# Reshaping a minibinder at the edge of a bacterial β-sheet

Our starting design is a 65-residue minibinder that lays its first strand alongside a strand of the target, an organic solvent tolerance-like N-terminal domain-containing protein from Pseudomonadota. All structures and outcomes here are computed, with each mutation's effect inferred from a predicted complex rather than measured.

Target: MSKRPIRTFKHCMLTVCTFMLLPYASLALDSDKEQGVTWEADGDSSMKIVGDLRILEMSKNVRVTQGTLEILGDEATFEHSVITGELKKVTVRGNPVQYQQQLNDEGGIVVGSSRTLSFFTDEIDGNTILELVGEASIKSPDSTMKCSAITYVVDQDLIREAVGPCAGALSPTAN

Starting design: DGETIEYDLDVTEDGLEFEADGERFEITRSDPEKAIEALFRLQERLGDTRLFRFLRAKIEALLAQ

Computed backbone of the complex, before any changes:
Amino acid sequence: MSKRPIRTFKHCMLTVCTFMLLPYASLALDSDKEQGVTWEADGDSSMKIVGDLRILEMSKNVRVTQGTLEILGDEATFEHSVITGELKKVTVRGNPVQYQQQLNDEGGIVVGSSRTLSFFTDEIDGNTILELVGEASIKSPDSTMKCSAITYVVDQDLIREAVGPCAGALSPTAN
Amino acid sequence: DGETIEYDLDVTEDGLEFEADGERFEITRSDPEKAIEALFRLQERLGDTRLFRFLRAKIEALLAQ
Repeated sequence: MSKRPIRTFKHCMLTVCTFMLLPYASLALDSDKEQGVTWEADGDSSMKIVGDLRILEMSKNVRVTQGTLEILGDEATFEHSVITGELKKVTVRGNPVQYQQQLNDEGGIVVGSSRTLSFFTDEIDGNTILELVGEASIKSPDSTMKCSAITYVVDQDLIREAVGPCAGALSPTAN
Repeated sequence: DGETIEYDLDVTEDGLEFEADGERFEITRSDPEKAIEALFRLQERLGDTRLFRFLRAKIEALLAQ
């Protein structure tokens, strides 16, 4: 199957003369960052400009996705550069915010929760960073960690920071 | 399943405190020999888990200062 980018023309309702490629199932969760970030919300949204940032805010049953990455919460803030239009940071708030993502072809599912979750790219190393703040939790196939705040590096499946005190549990067998 | 290992952890700029199943590890920059011994013991206790990889990274960063 030849992979070709397709632009779906939403105003063409009748004859499908679309150049859609067949969809293919994504197994490569490390490539999630190459997907667009999208959102849904039940509440109103608003936009404001603060300095060099365009800030989009939305509320009520917020769902943010990027490939298999999914974040659920009550409110979200999207920060875009006014200069480049580039999305810089997504902050989701909830009681709790819930995160999940599938890792690599043989990886498991990572889930997390917190009161606030920020999602952005580290401009130094290009990694996708999740900052979970407030009753933060990360659960992976072999362990759980609960702290006041956790910084998780998605690309490396690595906890970079843990602000404590922390507690958690390990899987009984590591095989 | 087998037995779950519960733990407590506190990471500060100067060190790391980790406790599991009654065994306590207190690692500081000032005692690198103790930190290295803790790494071997933690590897034996925890295996190649995400938790051990986090602890190892922190201890190695502490020792590199």

The binder's Ile5, Tyr7 and Leu9 make backbone hydrogen bonds with the target's Leu170, Gly168 and Cys166. Its second helix lies nearby, setting Phe54 against a hydrophobic patch, while Arg50 and Lys58 form salt bridges. Throughout, residues numbered above 100 belong to the target, and the rest to the binder.

1. Q: Tyr7 hydrogen-bonds to the backbone of target Thr144, Asp10 grazes Gly164 and Pro165, and Thr49 rests on Asp142. Does Y7F/D10T/T49S tend to improve or spoil binding? A: It is predicted to spoil it badly, and no reliable pose emerges. Phenylalanine lacks tyrosine's hydroxyl, so a lost bond to Thr144 is a plausible cause, though three things change at once.

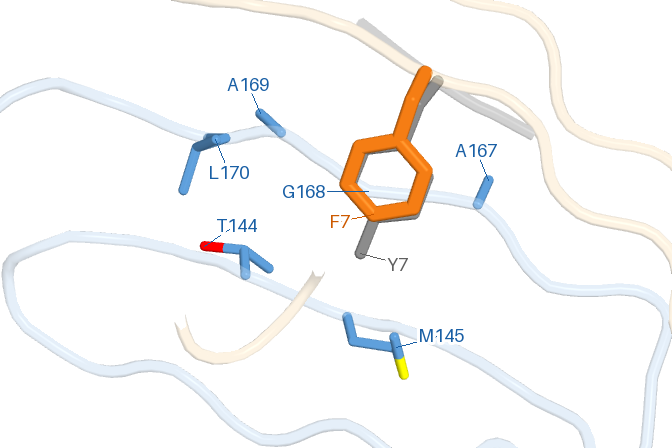
Y7F near target Thr144, Met145 and Ala167 to Leu170, with the old side chain gray, the new one orange and the target blue. Dashes in these pictures mark polar contacts in a single prediction; the text counts only contacts that most of the models share.

2. Q: Gly2 brushes target Pro172, Leu51 sits on Leu170, Phe54 covers Met145, Ile159 and Ala162, and Lys58 pairs with Glu161. G2K/L51I/F54N/K58R: keep or toss? A: Toss; predicted binding is far worse, with no dependable placement. Putting a small polar amide on a hydrophobic patch makes F54N the natural suspect.

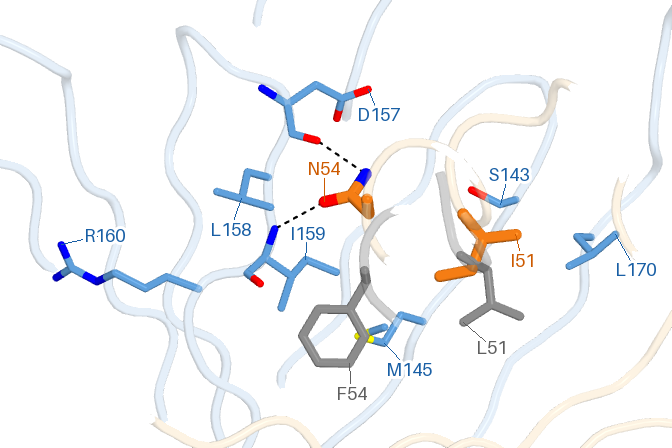
F54N and L51I beside target Ser143, Met145, Asp157 to Arg160 and Leu170.

3. Q: Ile5 and Leu46 both lean on target Leu170, Thr49 on Asp142, and Phe54 on the hydrophobic patch. Claim: I5A/L46F/T49V/F54N and the running best bind about equally. True or false? A: False; the variant is predicted to bind worse. Phe46 still meets Leu170 and Val49 adds Pro172, but Ala5 keeps only its backbone bond, and Asn54 trades its packing for a hydrogen bond to Asp157's backbone. The salt bridges to Asp142 and Glu161 also vanish. The new contacts apparently cannot cover those losses.

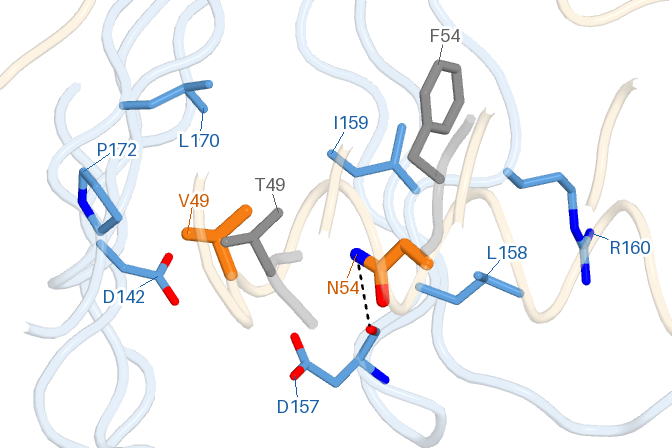
F54N and T49V with target Asp142, Asp157 to Arg160, Leu170 and Pro172.

4. Q: Leu46, on the first helix, touches target Leu170. Is L46Y likely to help or hurt? A: It helps predicted binding and becomes the running best. Tyr46 has the same partner, so the contacts alone don't explain the gain; perhaps the broad ring covers the leucine more fully.

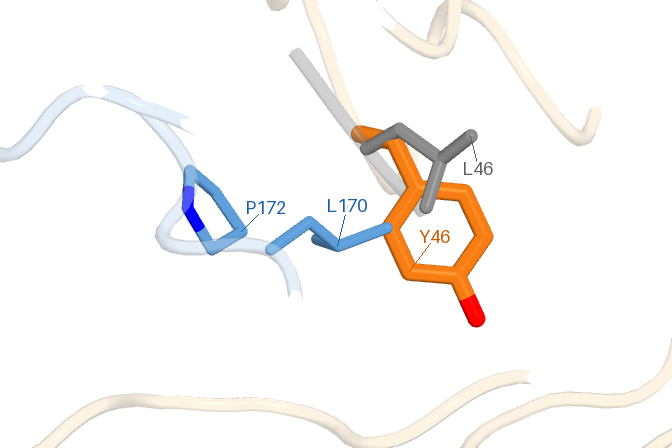
L46Y next to target Leu170 and Pro172.

5. Q: Tyr7 bonds to target Thr144, Val11 skims Ala162, Thr49 meets Asp142, and Phe54 now spans Met145 and Ile159 to Ala162. Keep or toss Y7F/V11L/T49A/F54R? A: Toss; predicted binding falls sharply and the pose becomes uncertain. Removing the hydroxyl and bringing a charge onto the hydrophobic patch could each be costly.

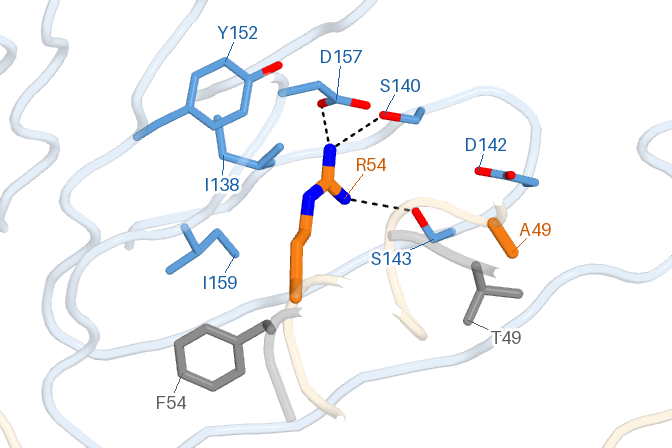
F54R and T49A among target Ile138, Ser140, Asp142, Ser143, Tyr152, Asp157 and Ile159.

6. Q: Ile5, Tyr7 and Leu9 pair with the target strand at Leu170, Gly168 and Cys166, while Leu55 has no lasting contact. True or false: I5V/Y7F/L9F/L55I binds about as well as the running best? A: False; it is expected to bind far worse, and no trustworthy complex forms. Side chains influence how closely strands can approach, and a bulky Phe9 may interfere. Tyr7's hydroxyl is missing again, too.

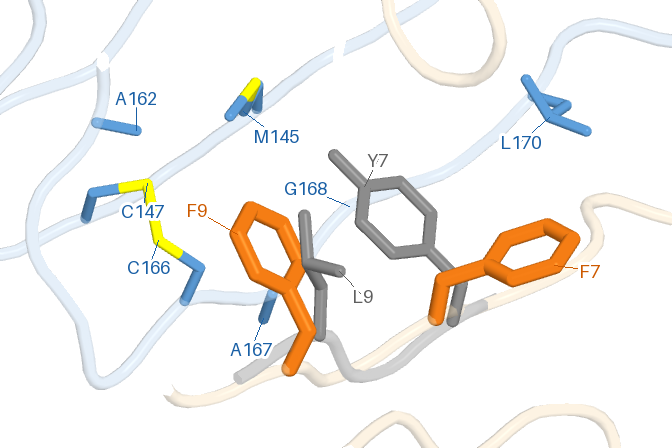
Y7F and L9F facing target Met145, Cys147, Ala162, Cys166 to Gly168 and Leu170.

7. Q: Phe18, on the binder's second strand, only just reaches target Leu170. Which way does F18V push binding? A: Steeply down, in the prediction. Val18 makes no stable target contact. Arg50 gains a hydrogen bond to Ser140 but loses its backbone bond to Asp142, while Thr49 leaves Asp142 and Phe54 leaves Met145. These distant shifts suggest that the large ring supports the binder's own core and so positions its helix.

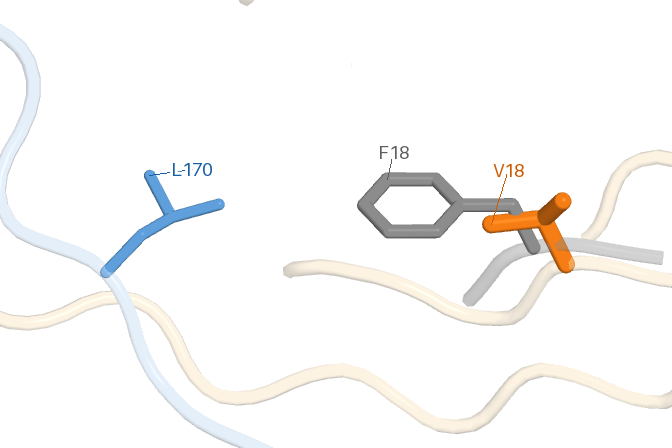
F18V with target Leu170.

8. Q: Tyr7 bonds to target Thr144, Phe25 has no regular partner on the target, Thr49 touches Asp142, and Arg53 grazes Gln156 to Leu158. Y7F/F25Y/T49S/R53E: keep or toss? A: Toss; modelled binding is much worse, without a credible pose. Besides the recurring Y7F, this candidate puts a negative charge near Asp157, which may repel it.

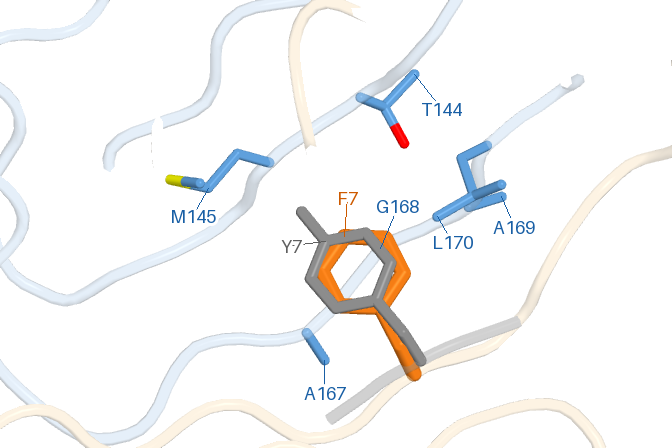
Y7F, laid onto the earlier pose, with target Thr144, Met145 and Ala167 to Leu170.

9. Q: Ile5 nestles against target Leu170 and Pro172, Asp8 lightly touches Cys166 and Ala167, and Lys58 pairs with Glu161. Claim: I5L/D8N/K58L leaves binding about the same. True or false? A: False; it is predicted to be far weaker, and the docking is unresolved. Leucine at 58 cannot form a salt bridge, and at 5 it favors a strand less than isoleucine does. Either could matter.

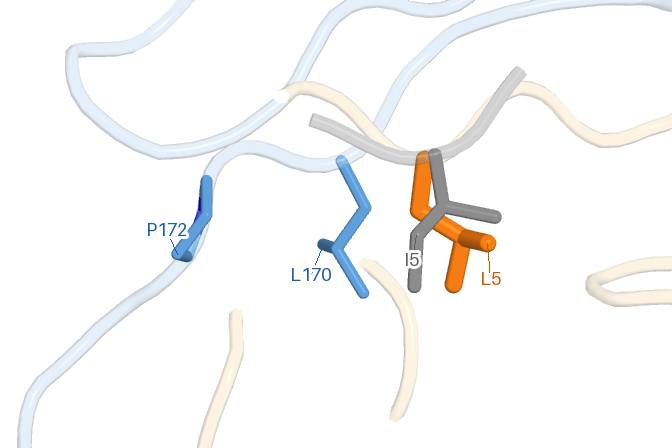
I5L beside target Leu170 and Pro172.

10. Q: Phe54 lies across target Met145 and Ile159 to Ala162. Does F54I improve binding or spoil it? A: It spoils predicted binding severely, leaving no convincing pose. This single mutation shows that hydrophobicity alone is not enough here. The patch probably needs the ring's reach and flat face, and β-branched isoleucine is also less at home in a helix.

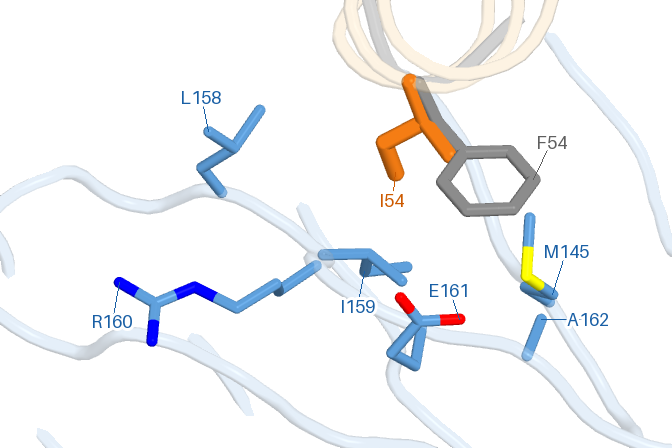
F54I, laid onto the earlier pose, with target Met145 and Leu158 to Ala162.

11. Q: Thr4 brushes target Leu170 and Ser171, Tyr7 bonds to Thr144 and covers Ala167 to Ala169, and Lys58 meets Glu161. Keep or toss T4I/Y7N/K58Y? A: Toss; computed binding drops a long way, with no settled placement. Asparagine can hydrogen-bond but is probably too short to stand in for tyrosine, and Tyr58 gives up the positive charge.

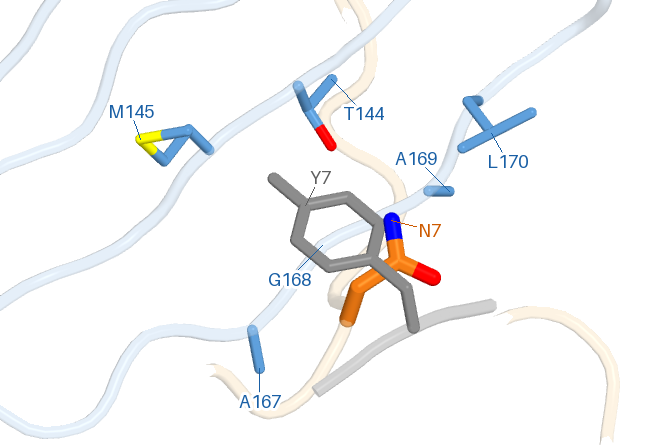
Y7N, laid onto the earlier pose, with target Thr144, Met145 and Ala167 to Leu170.

12. Q: Val11, on the first strand, makes only glancing contact with target Ala162. True or false: V11K binds about as well as the running best? A: False; it is predicted to bind far worse. Lys11 finds no consistent target partner, and so small a change in contacts hardly explains the drop. A long, charged side chain may unsettle the strand or its local packing.

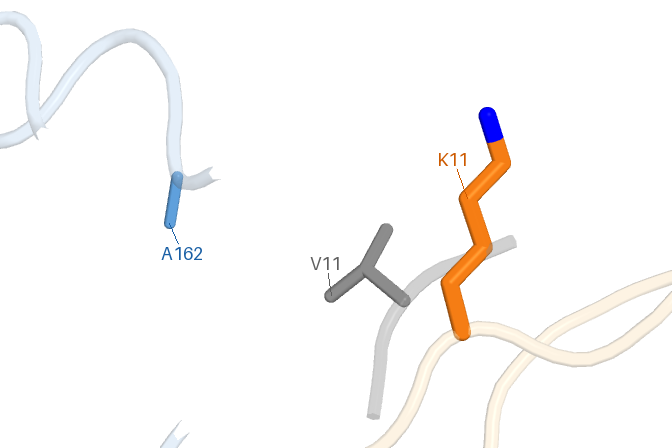
V11K near target Ala162.

13. Q: Leu9 rests on target Cys166 and Thr49 on Asp142, while Arg45 skims Pro172 and Arg53 skims Gln156 to Leu158. Should L9M/R45I/T49N/R53Y help or hurt? A: It hurts predicted binding. Ile45 drops out of contact, but Met9 adds Met145, Asn49 bonds to Asp142's backbone, and Tyr53 settles on Leu158. Meanwhile Ile5 loses Pro172 and Phe54 loses Met145. The new contacts may come at the price of a poorer overall fit.

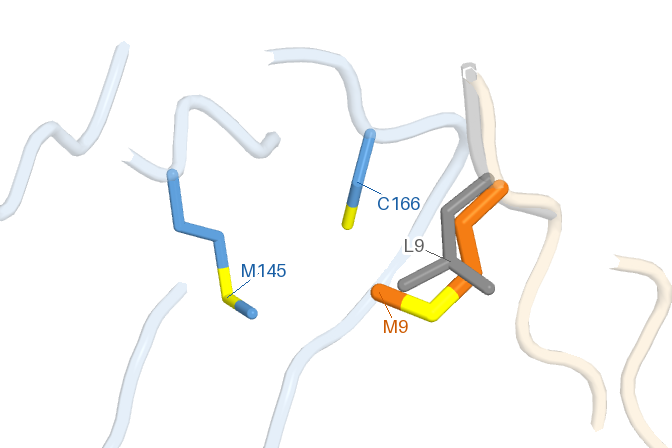
L9M with target Met145 and Cys166.

14. Q: Ile5 pairs with target Leu170's backbone and touches Leu170 and Pro172. I5V: keep or toss? A: Either; predicted binding is about the same, and the running best stays. Val5 preserves all those contacts, probably because it is also hydrophobic and β-branched.

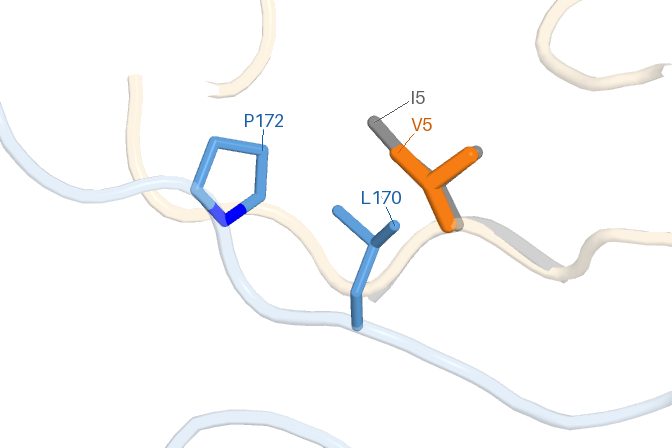
I5V against target Leu170 and Pro172.

15. Q: Asp8 grazes target Cys166 and Ala167, Glu37 has no lasting target contact, and Leu51 sits on Leu170. Claim: D8E/E37D/L51I and the running best bind about equally. True or false? A: False; the variant is predicted to bind better, and all three mutations carry forward. Glu8 and Asp37 behave like their predecessors, while Ile51 adds Ser143. Arg53 gains Leu158, though Thr49 loses Asp142 and Phe54 loses Met145. A snugger fit at 51 is plausible but not isolated. L51I also appeared in candidate 2, a reminder that a group's result can mislead about its members.

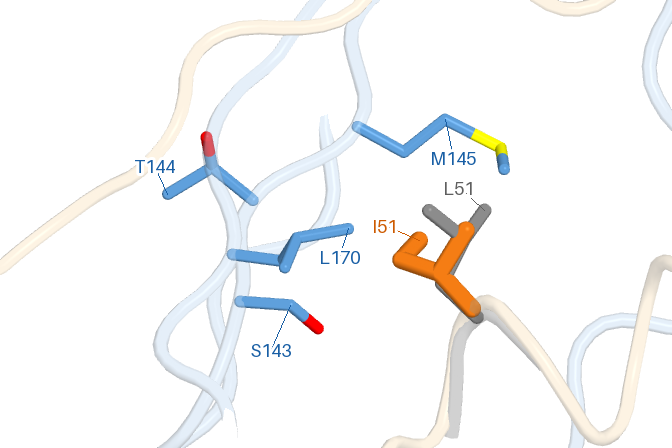
L51I, with the old binder laid onto the new pose, beside target Ser143 to Met145 and Leu170.

16. Q: Leu63, near the end of the second helix, makes no sustained target contact. Does L63I improve or spoil binding? A: It seems to do neither in the prediction, so Leu63 stays. Ile63 is equally uninvolved, as one might expect for a conservative swap away from the interface.

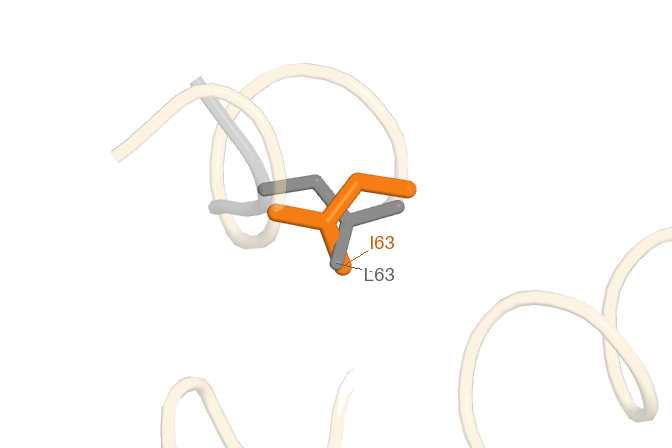
L63I, with no target residue close enough to draw.

17. Q: Asp1, at the binder's N-terminus, has no stable target partner. Keep or toss D1S? A: Either; modelled binding is essentially level, and the running best is unchanged. Ser1 touches target Ala174, while Arg53 slips off Leu158. Contacts made by a presumably flexible chain end may count for little.

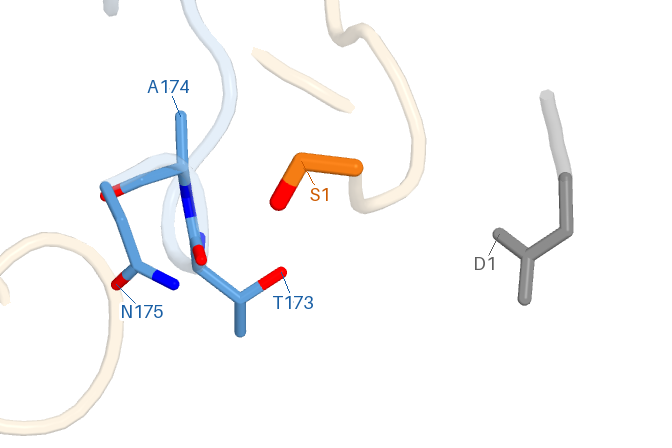
D1S, with the old binder laid onto the new pose, near target Thr173 to Asn175.

18. Q: Asp48 now hydrogen-bonds to target Thr173, Ile51 meets Ser143 and Leu170, and Phe54 covers Ile159 to Ala162. True or false: D48L/I51H/F54D binds about as well as the running best? A: False; predicted binding is far poorer, with no reliable arrangement. Leu48 has no polar side chain to offer, and two hydrophobic contact residues turn polar. Asp54 looks especially awkward beside Glu161.

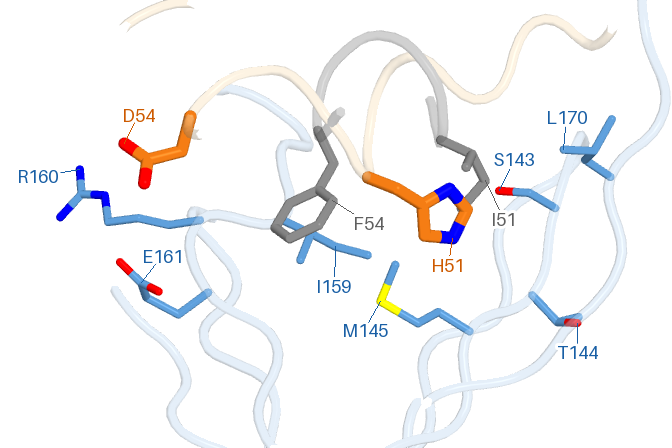
I51H and F54D, laid onto the earlier pose, with target Ser143 to Met145, Ile159 to Glu161 and Leu170.

19. Q: None of Asp1, Phe25, Gln43 or Ala57 holds a steady contact with the target. Does D1S/F25Y/Q43R/A57Q tend to improve or spoil binding? A: It improves predicted binding and becomes the running best. Of the four new residues, only Gln57 engages the target, hydrogen-bonding to the backbone of Ile159 and Arg160. Asp10 gains Pro165 and Thr49 gains Asp142 and Pro172, while Arg53 lets go of Gln156 and Leu158. Glutamine's long reach and amide group suit an exposed strand backbone, making A57Q the likeliest contributor, though it is never tried alone.

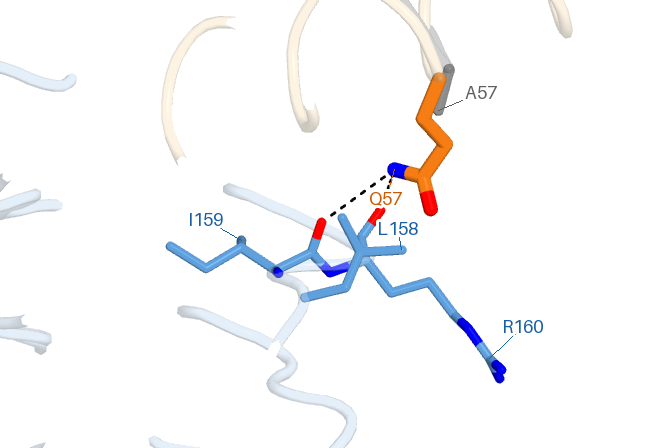
A57Q beside target Leu158, Ile159 and Arg160.

Candidate 19 is the best design overall. It carries D1S/D8E/F25Y/E37D/Q43R/L46Y/L51I/A57Q and is predicted to bind far better than the start, with a confidently modelled interface.

Final design: SGETIEYELDVTEDGLEFEADGERYEITRSDPEKAIDALFRLRERYGDTRIFRFLRQKIEALLAQ

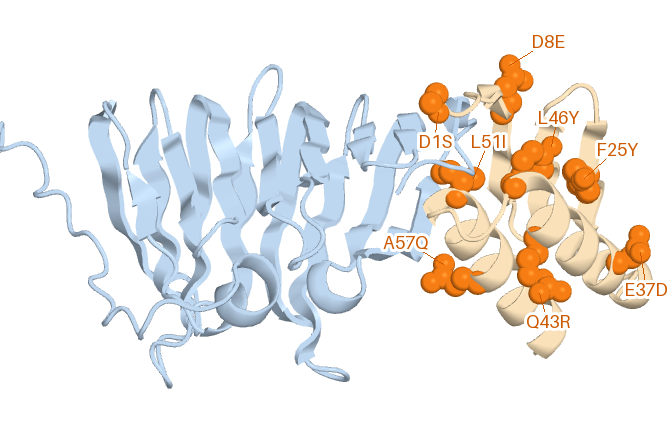
The whole final complex, with the target pale blue, the binder pale orange and side chains that differ from the start as orange spheres.

So what does this target want? The predictions favor a binder strand paired with its Cys166 to Leu170, using isoleucine or valine at 5, tyrosine at 7 and leucine at 9. Tyr7's bond to Thr144 looks valuable: every candidate replacing it fares far worse, although each carries other mutations. Around target Leu170, the favored cover is tyrosine at 46 and, less certainly, isoleucine at 51.

On the second helix, the predictions favor phenylalanine at 54 for the Met145, Ile159 and Ala162 patch. Polar contacts flank it: glutamine at 57 for the target backbone, Arg50 for Asp142 and Asp157, and Lys58 for Glu161. Arg50 is never mutated and Lys58 never alone, so their case rests mainly on their salt bridges.

The predictions argue against smaller or polar side chains at 54, shrinking Phe18 and placing lysine at 11. Those last two positions hardly meet the target, which suggests that the residues supporting an interface need as much care as the ones that form it.